Biochemist: The target is PqqD, a pyrroloquinoline quinone biosynthesis protein from Calotrichaceae. What is the site like?

Structural biologist: It is mostly strands and adjoining loops, with hydrophobic and charged side chains close together. All the structures and outcomes here come from computation, not experiment.

Biochemist: The target sequence is: MFNSMINHNCPRLVKGARLFWDDVRQQKFLLFPEGALVLNNTSWDILQLCDGRHTVTDIVGILSAEYSHPNIEPDVLKLLNKITERGFLYYDPSSI

The starting binder, a nanobody, is: QVQLVESGGGLVQAGGSLRLSCAASRSKFSFLIVGWYRQAPGKQRELVADIILFHSMMYADSVKGRFTIARDNAKNTAYLQMNSLKPEDTAVYYCNAIIYTDDGRNLWGQGTQVTVSS

A model of the two together, with the target as the first chain:
């Protein structure tokens, strides 16, 4: 079920959180001052598009095409909600 | 610039114990991720033990039950307790850490030699 208001917003990682590929451990992380989250490939790909310039609808479309997976939206929304609840995402408002 | 300083290496007889320490100098941030790697002459550097926040500790199969990794965030220091040492544990031991910095890169120490005589 889409929330049409959130789908027109552009998620963006907060300044203090960033994606990091650890070549030594072969692990994808979201780093922040208090710690790190291990990311799977899907979470990594979603968060790479969270630059304030892609709507949620854009992210779903890009990844659906890339994975050849027509029903990835629930996974995208679930991840975005989890990361937002931790305080690592905010959503740029739509243009007036 | 943050540097990692290892200590506690040396010469020990088989069956003995050593405790390695790794301290981050002049960092206002604790370790996010810290681990120990080792390299014996003519071999590739290999994982010994890791601590990843939000995950359990990881150990190489060859050291499980004998080595214990720990950290003290207040002192910004990680430890490797090595018990029941064997000649095959002989190597240079390196600390590797990720500390929250602007570039978020891996930091390596210079290494500390561990030599286990039979």
């Amino acid at each position: 079920m889409f929330n049409s208001m959130i789908n027109h917003n552009c998620p963006r990682l907060v300044k203090g959180a960033r994606l990091f590929w650890d070549d030594v451990r072969q692990q994808k992380f979201l780093l922040f001052p208090e710690g790190a989250l291990v990311l799977n490939n899907t979470s990594w790909d979603i968060l790479q598009l969270c630059d304030g310039r892609h709507t949620v609808t854009d992210i779903v479309g890009i990844l659906s095409a890339e994975y050849s997976h027509p029903n990835i939206e629930p996974d995208v929304l679930k991840l975005l909600n989890k990361i937002t609840e931790r305080g690592f995402l905010y959503y740029d408002p739509s243009s007036i | 610039q943050v540097q990692l300083v290892e200590s506690g290496g040396g010469l020990v007889q088989a069956g003995g114990s050593l405790r390695l320490s790794c301290a981050a100098s002049r960092s206002k941030f604790s370790f996010l991720i810290v681990g120990w790697y080792r390299q014996a002459p003519g071999k590739q550097r290999e994982l010994v033990a890791d601590i990843i926040l939000f995950h359990s500790m990881m150990y190489a199969d060859s050291v499980k039950g004998r080595f214990t990794i720990a950290r003290d965030n207040a002192k910004n220091t990680a430890y490797l307790q090595m018990n029941s040492l064997k000649p095959e544990d002989t190597a240079v031991y390196y600390c590797n850490a990720i500390i929250y910095t602007d570039d978020g890169r891996n930091l390596w120490g210079q290494g500390t030699q561990v030599t286990v005589s039979s």

Numbering runs sequentially along each chain, not by an antibody scheme. Where does the binder sit?

Structural biologist: Its CDR1 and CDR2 lie around the target's Phe29, Leu31 and Gly35, and its CDR3 runs past Arg18, Phe20 and Asp22. Binder Asp50 pairs with target Arg25, while framework residues Tyr37 and Trp108 meet target Val24. Each variant is compared with the reference, the best design so far.

Biochemist: True or false: F31V with G104P changes predicted binding very little.

Structural biologist: False; predicted binding improves, and this variant becomes the reference. Binder position 31, in CDR1, has no steady contact either way. In CDR3, Gly104 only grazes the target's Arg18, Phe20 and Leu31, whereas proline rests against them. Binder Tyr100 also gains a hydrogen bond to Arg18, and Asp102 a salt bridge. Proline plausibly adds nonpolar surface and stiffens the loop, though neither substitution is isolated.

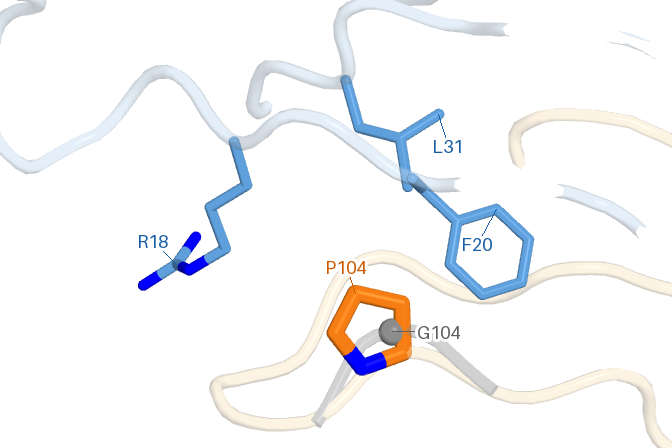
G104P beside target Arg18, Phe20 and Leu31, with the old side chain gray, the new one orange and target residues blue. Here and below, any dashes link polar atoms that lie close in one sampled model; a bond that most other predictions lack is treated as absent in the text.

Biochemist: How do G35E and Y100N affect recognition of the target?

Structural biologist: Predicted recognition suffers greatly, and the variant cannot be placed reliably, so its contacts are unknown. In the reference, binder Tyr100 hydrogen-bonds to the target's Gly16 backbone and Arg18 and leans on Phe32 and Pro33. Asparagine offers much less nonpolar surface. Binder Gly35, in CDR1, skims target Arg25 and may leave no room for glutamate. Either could be responsible.

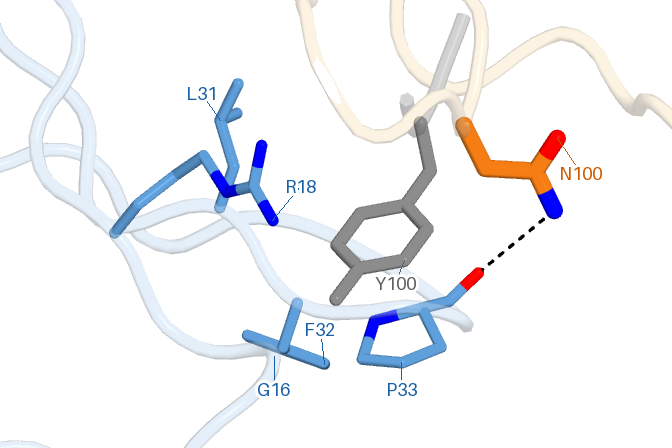
Y100N with target Gly16, Arg18, Leu31, Phe32 and Pro33.

Biochemist: Does D50E with T101W give the target a stronger partner?

Structural biologist: No, a weaker one is predicted. Glutamate keeps binder Asp50's salt bridge to target Arg25 but loses the close packing. In CDR3, Thr101 brushes target Arg18, while tryptophan finds no steady contact. Binder Tyr100's hydrogen bond and Asp102's salt bridge to Arg18 go too, although Asp102 gains a backbone bond. The bulky ring may disturb the loop, but the glutamate could also contribute.

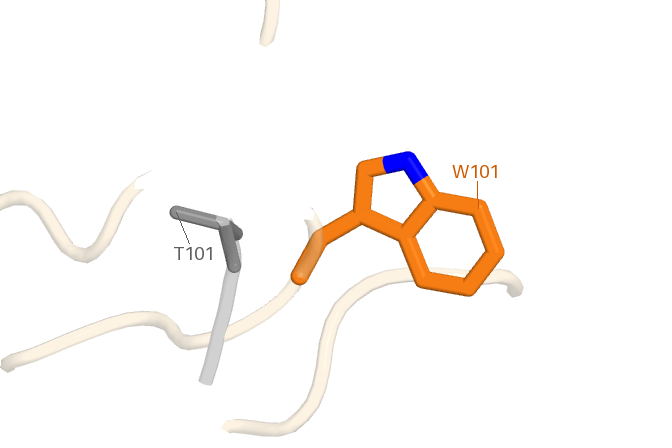
T101W, with no target residue close enough to draw.

Biochemist: If I52F were made, would binding suffer?

Structural biologist: No, it is predicted to hold steady. Either side chain at this CDR2 position rests on target Phe29, though binder Ile33 loses contact with target Ala36. The larger ring seems to fit without adding anything.

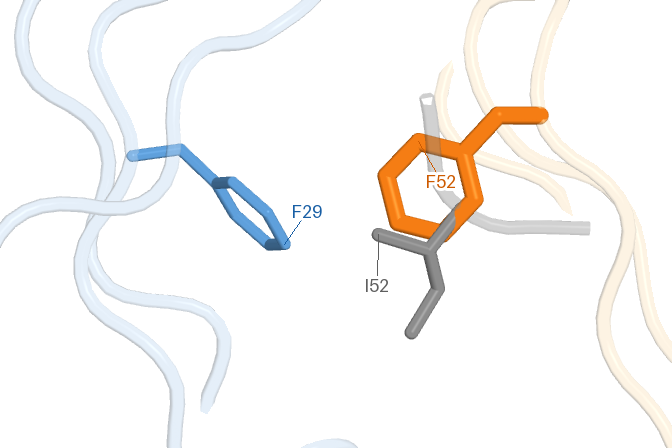
I52F beside target Phe29, with the old binder laid onto the new pose.

Biochemist: Is L32A likely to be harmful?

Structural biologist: No, the prediction is neutral. In CDR1, Leu32 sits against the target's Leu31 and Gly35, while alanine only skims the stretch from Leu31 to Ala36. Binder Ile33 leaves target Arg25, but Ser30 reaches target Pro33, Ile52 reaches Ala36 and Tyr100 settles against Gly16. These gains may offset the lost leucine.

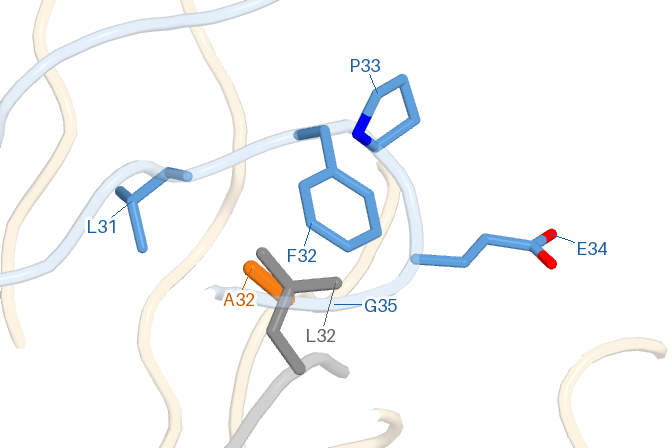
L32A with target Leu31, Phe32, Pro33, Glu34 and Gly35.

Biochemist: True or false: I52F, Y100L and N106Q together change predicted binding very little.

Structural biologist: True. Binder Leu100 loses tyrosine's hydrogen bonds but keeps its contacts with the target's Arg18, Phe32 and Pro33. Also in CDR3, Gln106 retains the bond to target Asp22 and the contact with Val24, but drops the bond to Arg25. Binder Phe52 only grazes target Phe29 and Ala36. Elsewhere, binder Asp102 loses its salt bridge and Ile98 gains hydrophobic contacts. Tyrosine's hydroxyl looks dispensable, although compensation is possible.

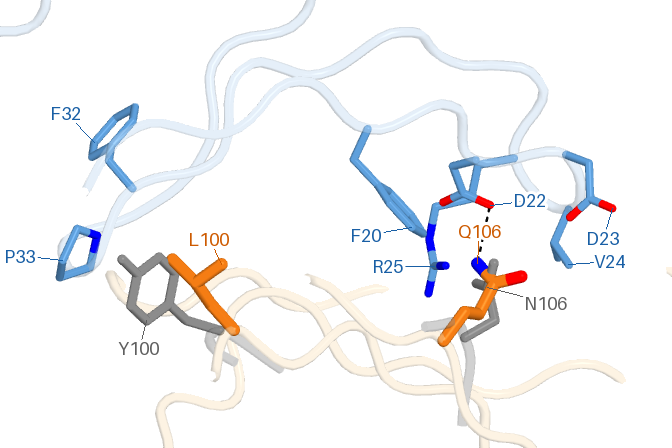
Y100L and N106Q with target Phe20, Asp22, Asp23, Val24, Arg25, Phe32 and Pro33.

Biochemist: What does I98F do to recognition?

Structural biologist: Predicted recognition suffers badly. Binder Ile98, in CDR3, lies against the target's Phe20 and Asp22. Phenylalanine keeps Phe20 but trades Asp22 for Leu31, and binder Asp102's salt bridge to target Arg18 gives way to a backbone bond. Both side chains are hydrophobic, so I suspect the ring is the wrong shape for this space.

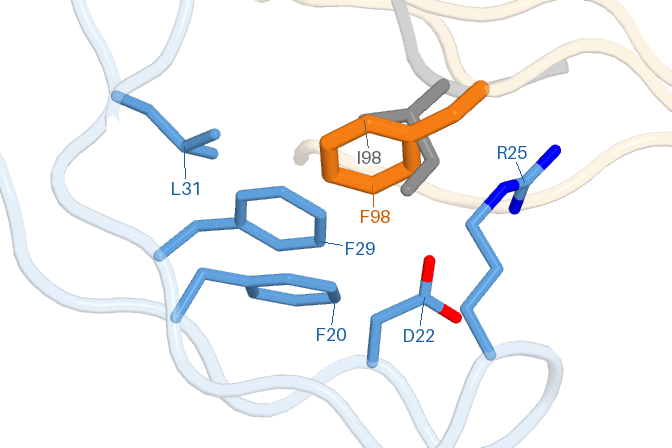
I98F with target Phe20, Asp22, Arg25, Phe29 and Leu31.

Biochemist: Do L32A, H55D and T101S make a stronger partner than the reference?

Structural biologist: No, an equivalent one in the predictions. Binder Ala32 again swaps leucine's packing for light contact, and position 55, in CDR2, has no steady contact before or after. Binder Ser101 forms a backbone hydrogen bond to target Arg18, while Tyr100 lets go of that arginine. Gains and losses appear to balance.

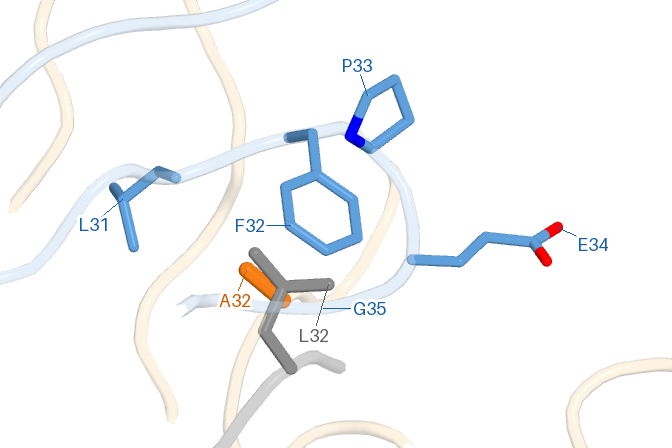
L32A with target Leu31, Phe32, Pro33, Glu34 and Gly35.

Biochemist: Would binding suffer with I98Q?

Structural biologist: Yes, predicted binding suffers greatly. Like phenylalanine, glutamine keeps target Phe20 and exchanges Asp22 for Leu31. It also puts a polar amide against hydrophobic side chains. With both an aromatic and a polar replacement faring so poorly, I infer that the site favors isoleucine's compact, branched, nonpolar shape.

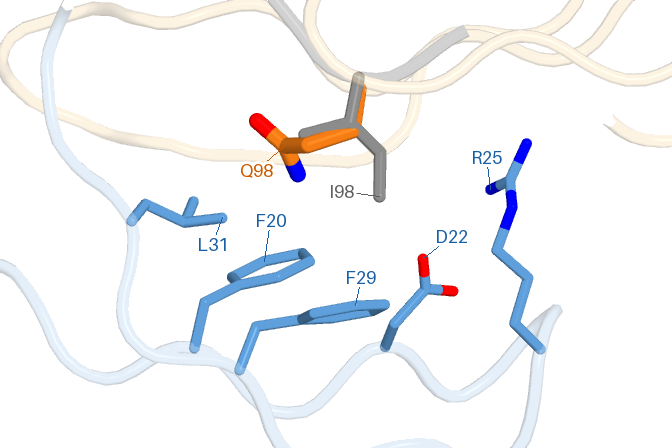
I98Q with target Phe20, Asp22, Arg25, Phe29 and Leu31.

Biochemist: Are T101F, P104A and R105H likely to be harmful together?

Structural biologist: Yes, they are predicted to be harmful. Binder Ala104 keeps target Phe20 but loses proline's contacts with Arg18 and Leu31. Binder Phe101 and His105 lose their predecessors' light contacts with Arg18 and Phe20, respectively. Binder Tyr100's hydrogen bond and Asp102's salt bridge to Arg18 also disappear, though Asp103 picks up a salt bridge there. Losing proline is a plausible cause, but so is another bulky ring at 101.

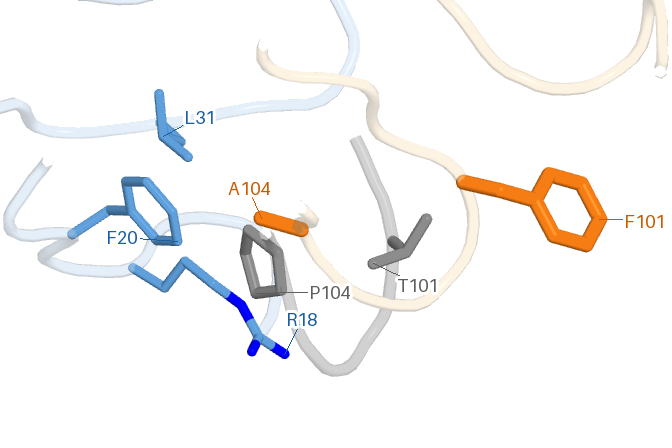
P104A and T101F with target Arg18, Phe20 and Leu31.

Biochemist: True or false: L32A, V34M and Y100L together change predicted binding very little.

Structural biologist: False; predicted binding improves, and all three enter the reference. Binder Ala32 keeps contact with target Leu31 and forms a backbone-to-backbone hydrogen bond with Gly35. Similar bonds join binder Val31 to target Glu34 and binder Ile52 to target Ala36. Binder Leu100 gives up tyrosine's hydrogen bonds but lies against the target's Arg18, Leu31, Phe32 and Pro33. In CDR1, Met34 loses valine's faint contact with target Arg25. The small alanine may let the backbones approach, but it is neutral alone, so the credit goes to the combination.

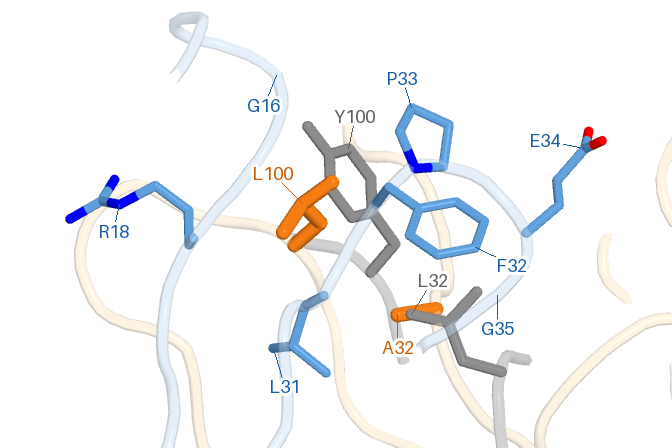
Y100L and L32A with target Gly16, Arg18, Leu31, Phe32, Pro33, Glu34 and Gly35.

Biochemist: How does N106Q on its own affect recognition?

Structural biologist: Predicted recognition looks essentially the same. Glutamine keeps asparagine's hydrogen bond to target Asp22 and its contact with Val24. The bond to target Arg25 is lost, apparently at little cost.

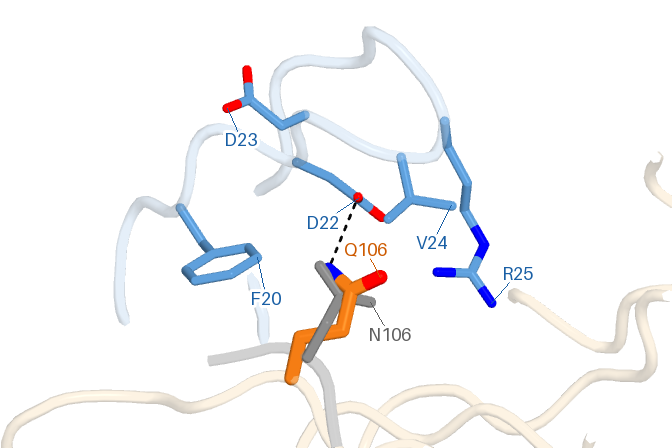
N106Q with target Phe20, Asp22, Asp23, Val24 and Arg25.

Biochemist: Does T101S with D103L give the target a stronger partner?

Structural biologist: No, an equivalent one is predicted. Serine brushes target Arg18 just as threonine does, and neither aspartate nor leucine at binder position 103, in CDR3, makes a steady contact. The interface hardly changes.

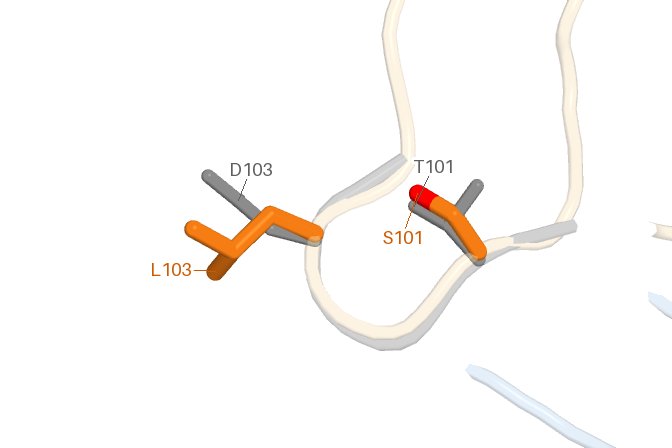
T101S and D103L, with no target residue close enough to draw.

Biochemist: If A32R, I33Y and D102K were made, would binding suffer?

Structural biologist: Yes, predicted binding suffers severely. Binder Arg32 bonds to the target's Pro33 backbone but loses Leu31 and the Gly35 bond, and the backbone pairings with target Glu34 and Ala36 vanish. Binder Tyr33 keeps Ala36 and gains a backbone bond to Arg25, but leaves Phe29. Binder Lys102 keeps a backbone bond to target Arg18 while replacing the salt bridge with a like charge. Crowding in CDR1 and repulsion in CDR3 could both contribute.

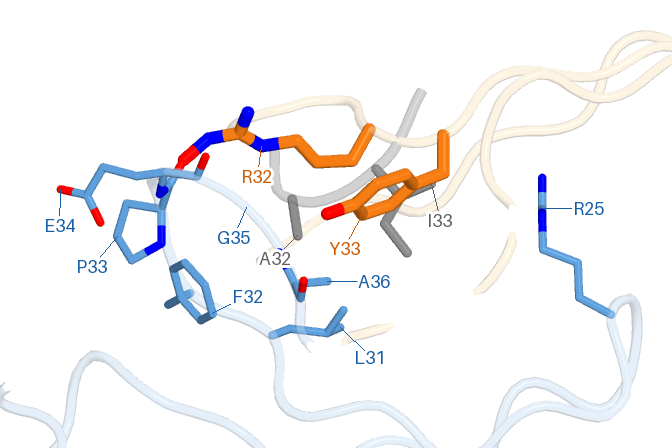
I33Y and A32R with target Arg25, Leu31, Phe32, Pro33, Glu34, Gly35 and Ala36.

Biochemist: Is D103P likely to be harmful?

Structural biologist: No, it is predicted to be beneficial, and it joins the reference. Aspartate has no steady contact, proline only grazes target Arg18, and binder Leu100 loses contact with that arginine, so contacts do not explain the gain. Since leucine at 103 is part of a neutral variant, I suspect that proline helps by restraining the loop beside binder Pro104, and that removing the charge matters less.

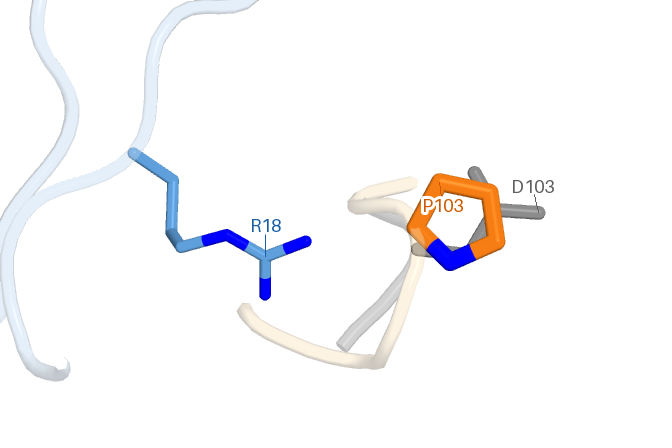
D103P beside target Arg18.

Biochemist: True or false: H55D changes predicted binding very little.

Structural biologist: True. Neither side chain at this CDR2 position steadily touches the target, which probably explains why the added charge goes unnoticed.

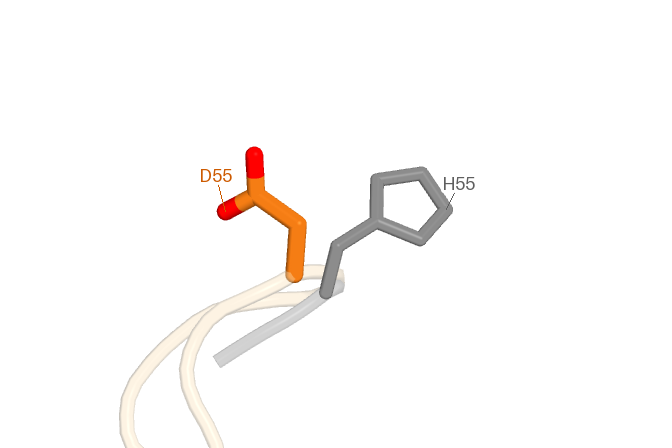
H55D, with no target residue close enough to draw.

Biochemist: What is the effect of N106R on recognition?

Structural biologist: Predicted recognition suffers. Asparagine hydrogen-bonds to target Asp22 and touches Val24. Arginine keeps Val24 and forms salt bridges with the target's Asp22 and Asp23, but brings its positive charge close to Arg25. Binder Ile98 also loses contact with Asp22. Because uncharged glutamine is tolerated, repulsion and bulk probably outweigh the new salt bridges.

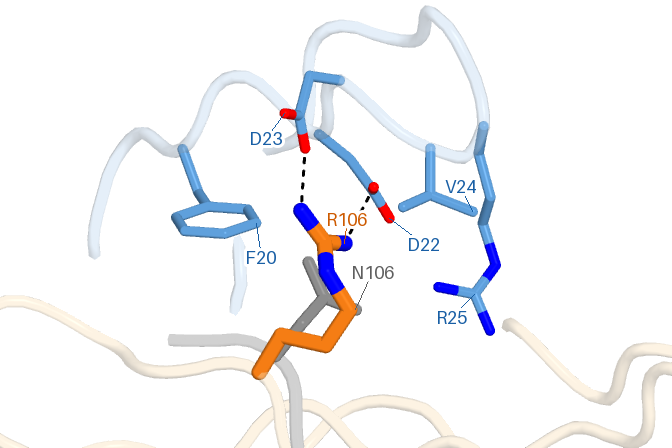
N106R with target Phe20, Asp22, Asp23, Val24 and Arg25.

Biochemist: Do D50S and P103L make a stronger partner than the reference?

Structural biologist: No, the prediction is a weaker one. Serine reduces binder Asp50's salt bridge and packing with target Arg25 to a hydrogen bond. Binder Leu103 loses proline's light contact with target Arg18, and Thr101 loses its backbone bond there, though Leu100 regains contact. The lost charge, a looser loop or both could be responsible.

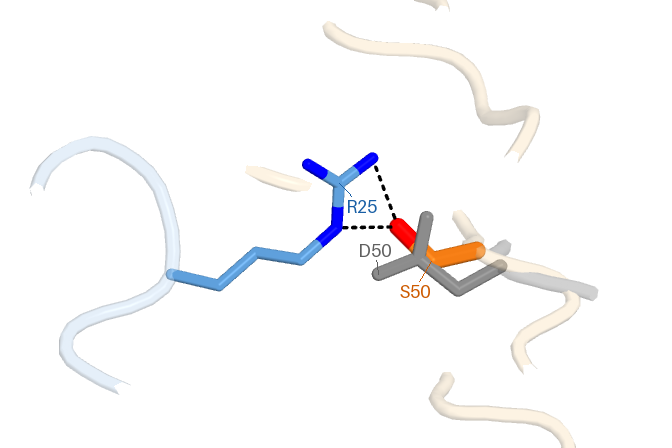
D50S beside target Arg25.

Biochemist: Which design comes out best overall?

Structural biologist: The one carrying F31V, L32A, V34M, Y100L, D103P and G104P. Its predicted binding is far better than the starting design's, and its interface is modelled with confidence.

Its sequence is: QVQLVESGGGLVQAGGSLRLSCAASRSKFSVAIMGWYRQAPGKQRELVADIILFHSMMYADSVKGRFTIARDNAKNTAYLQMNSLKPEDTAVYYCNAIILTDPPRNLWGQGTQVTVSS

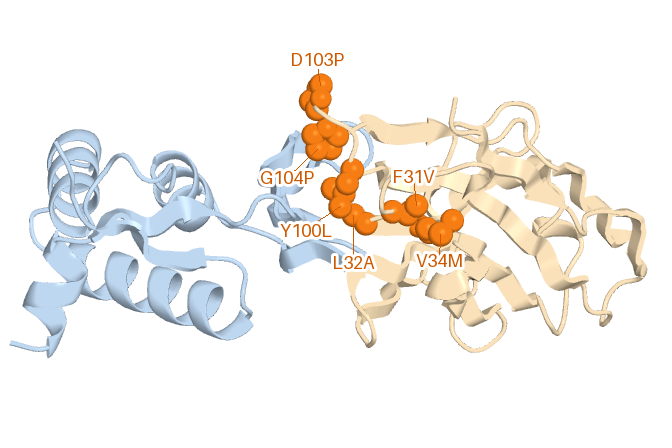
The whole final complex, with the target pale blue, the binder pale orange and side chains that differ from the start as orange spheres.

Biochemist: So what does this target want from a binder?

Structural biologist: The predictions favor nonpolar cover for the target's Phe20, Phe29, Leu31, Phe32 and Pro33, supplied by binder Ile33, Ile98, Leu100 and Pro104. Isoleucine at 98 is the clearest requirement, and a proline at 103 helps, perhaps by stiffening CDR3. The best design also has a small residue at 32, with backbone pairing along target Glu34 to Ala36.

Around that core, the predictions favor binder Asp50 facing target Arg25, Asp102 facing Arg18 and an uncharged amide at 106 facing Asp22, with framework Tyr37 and Trp108 against Val24. Binder position 52 accepts isoleucine or phenylalanine, and 55 accepts histidine or aspartate.

They argue against phenylalanine or glutamine at 98 and arginine at 106. Large residues at 32, 33 and 101, lysine at 102, glutamate at 35, asparagine at 100 and replacements for Asp50 also look risky, though that evidence comes only from combined substitutions.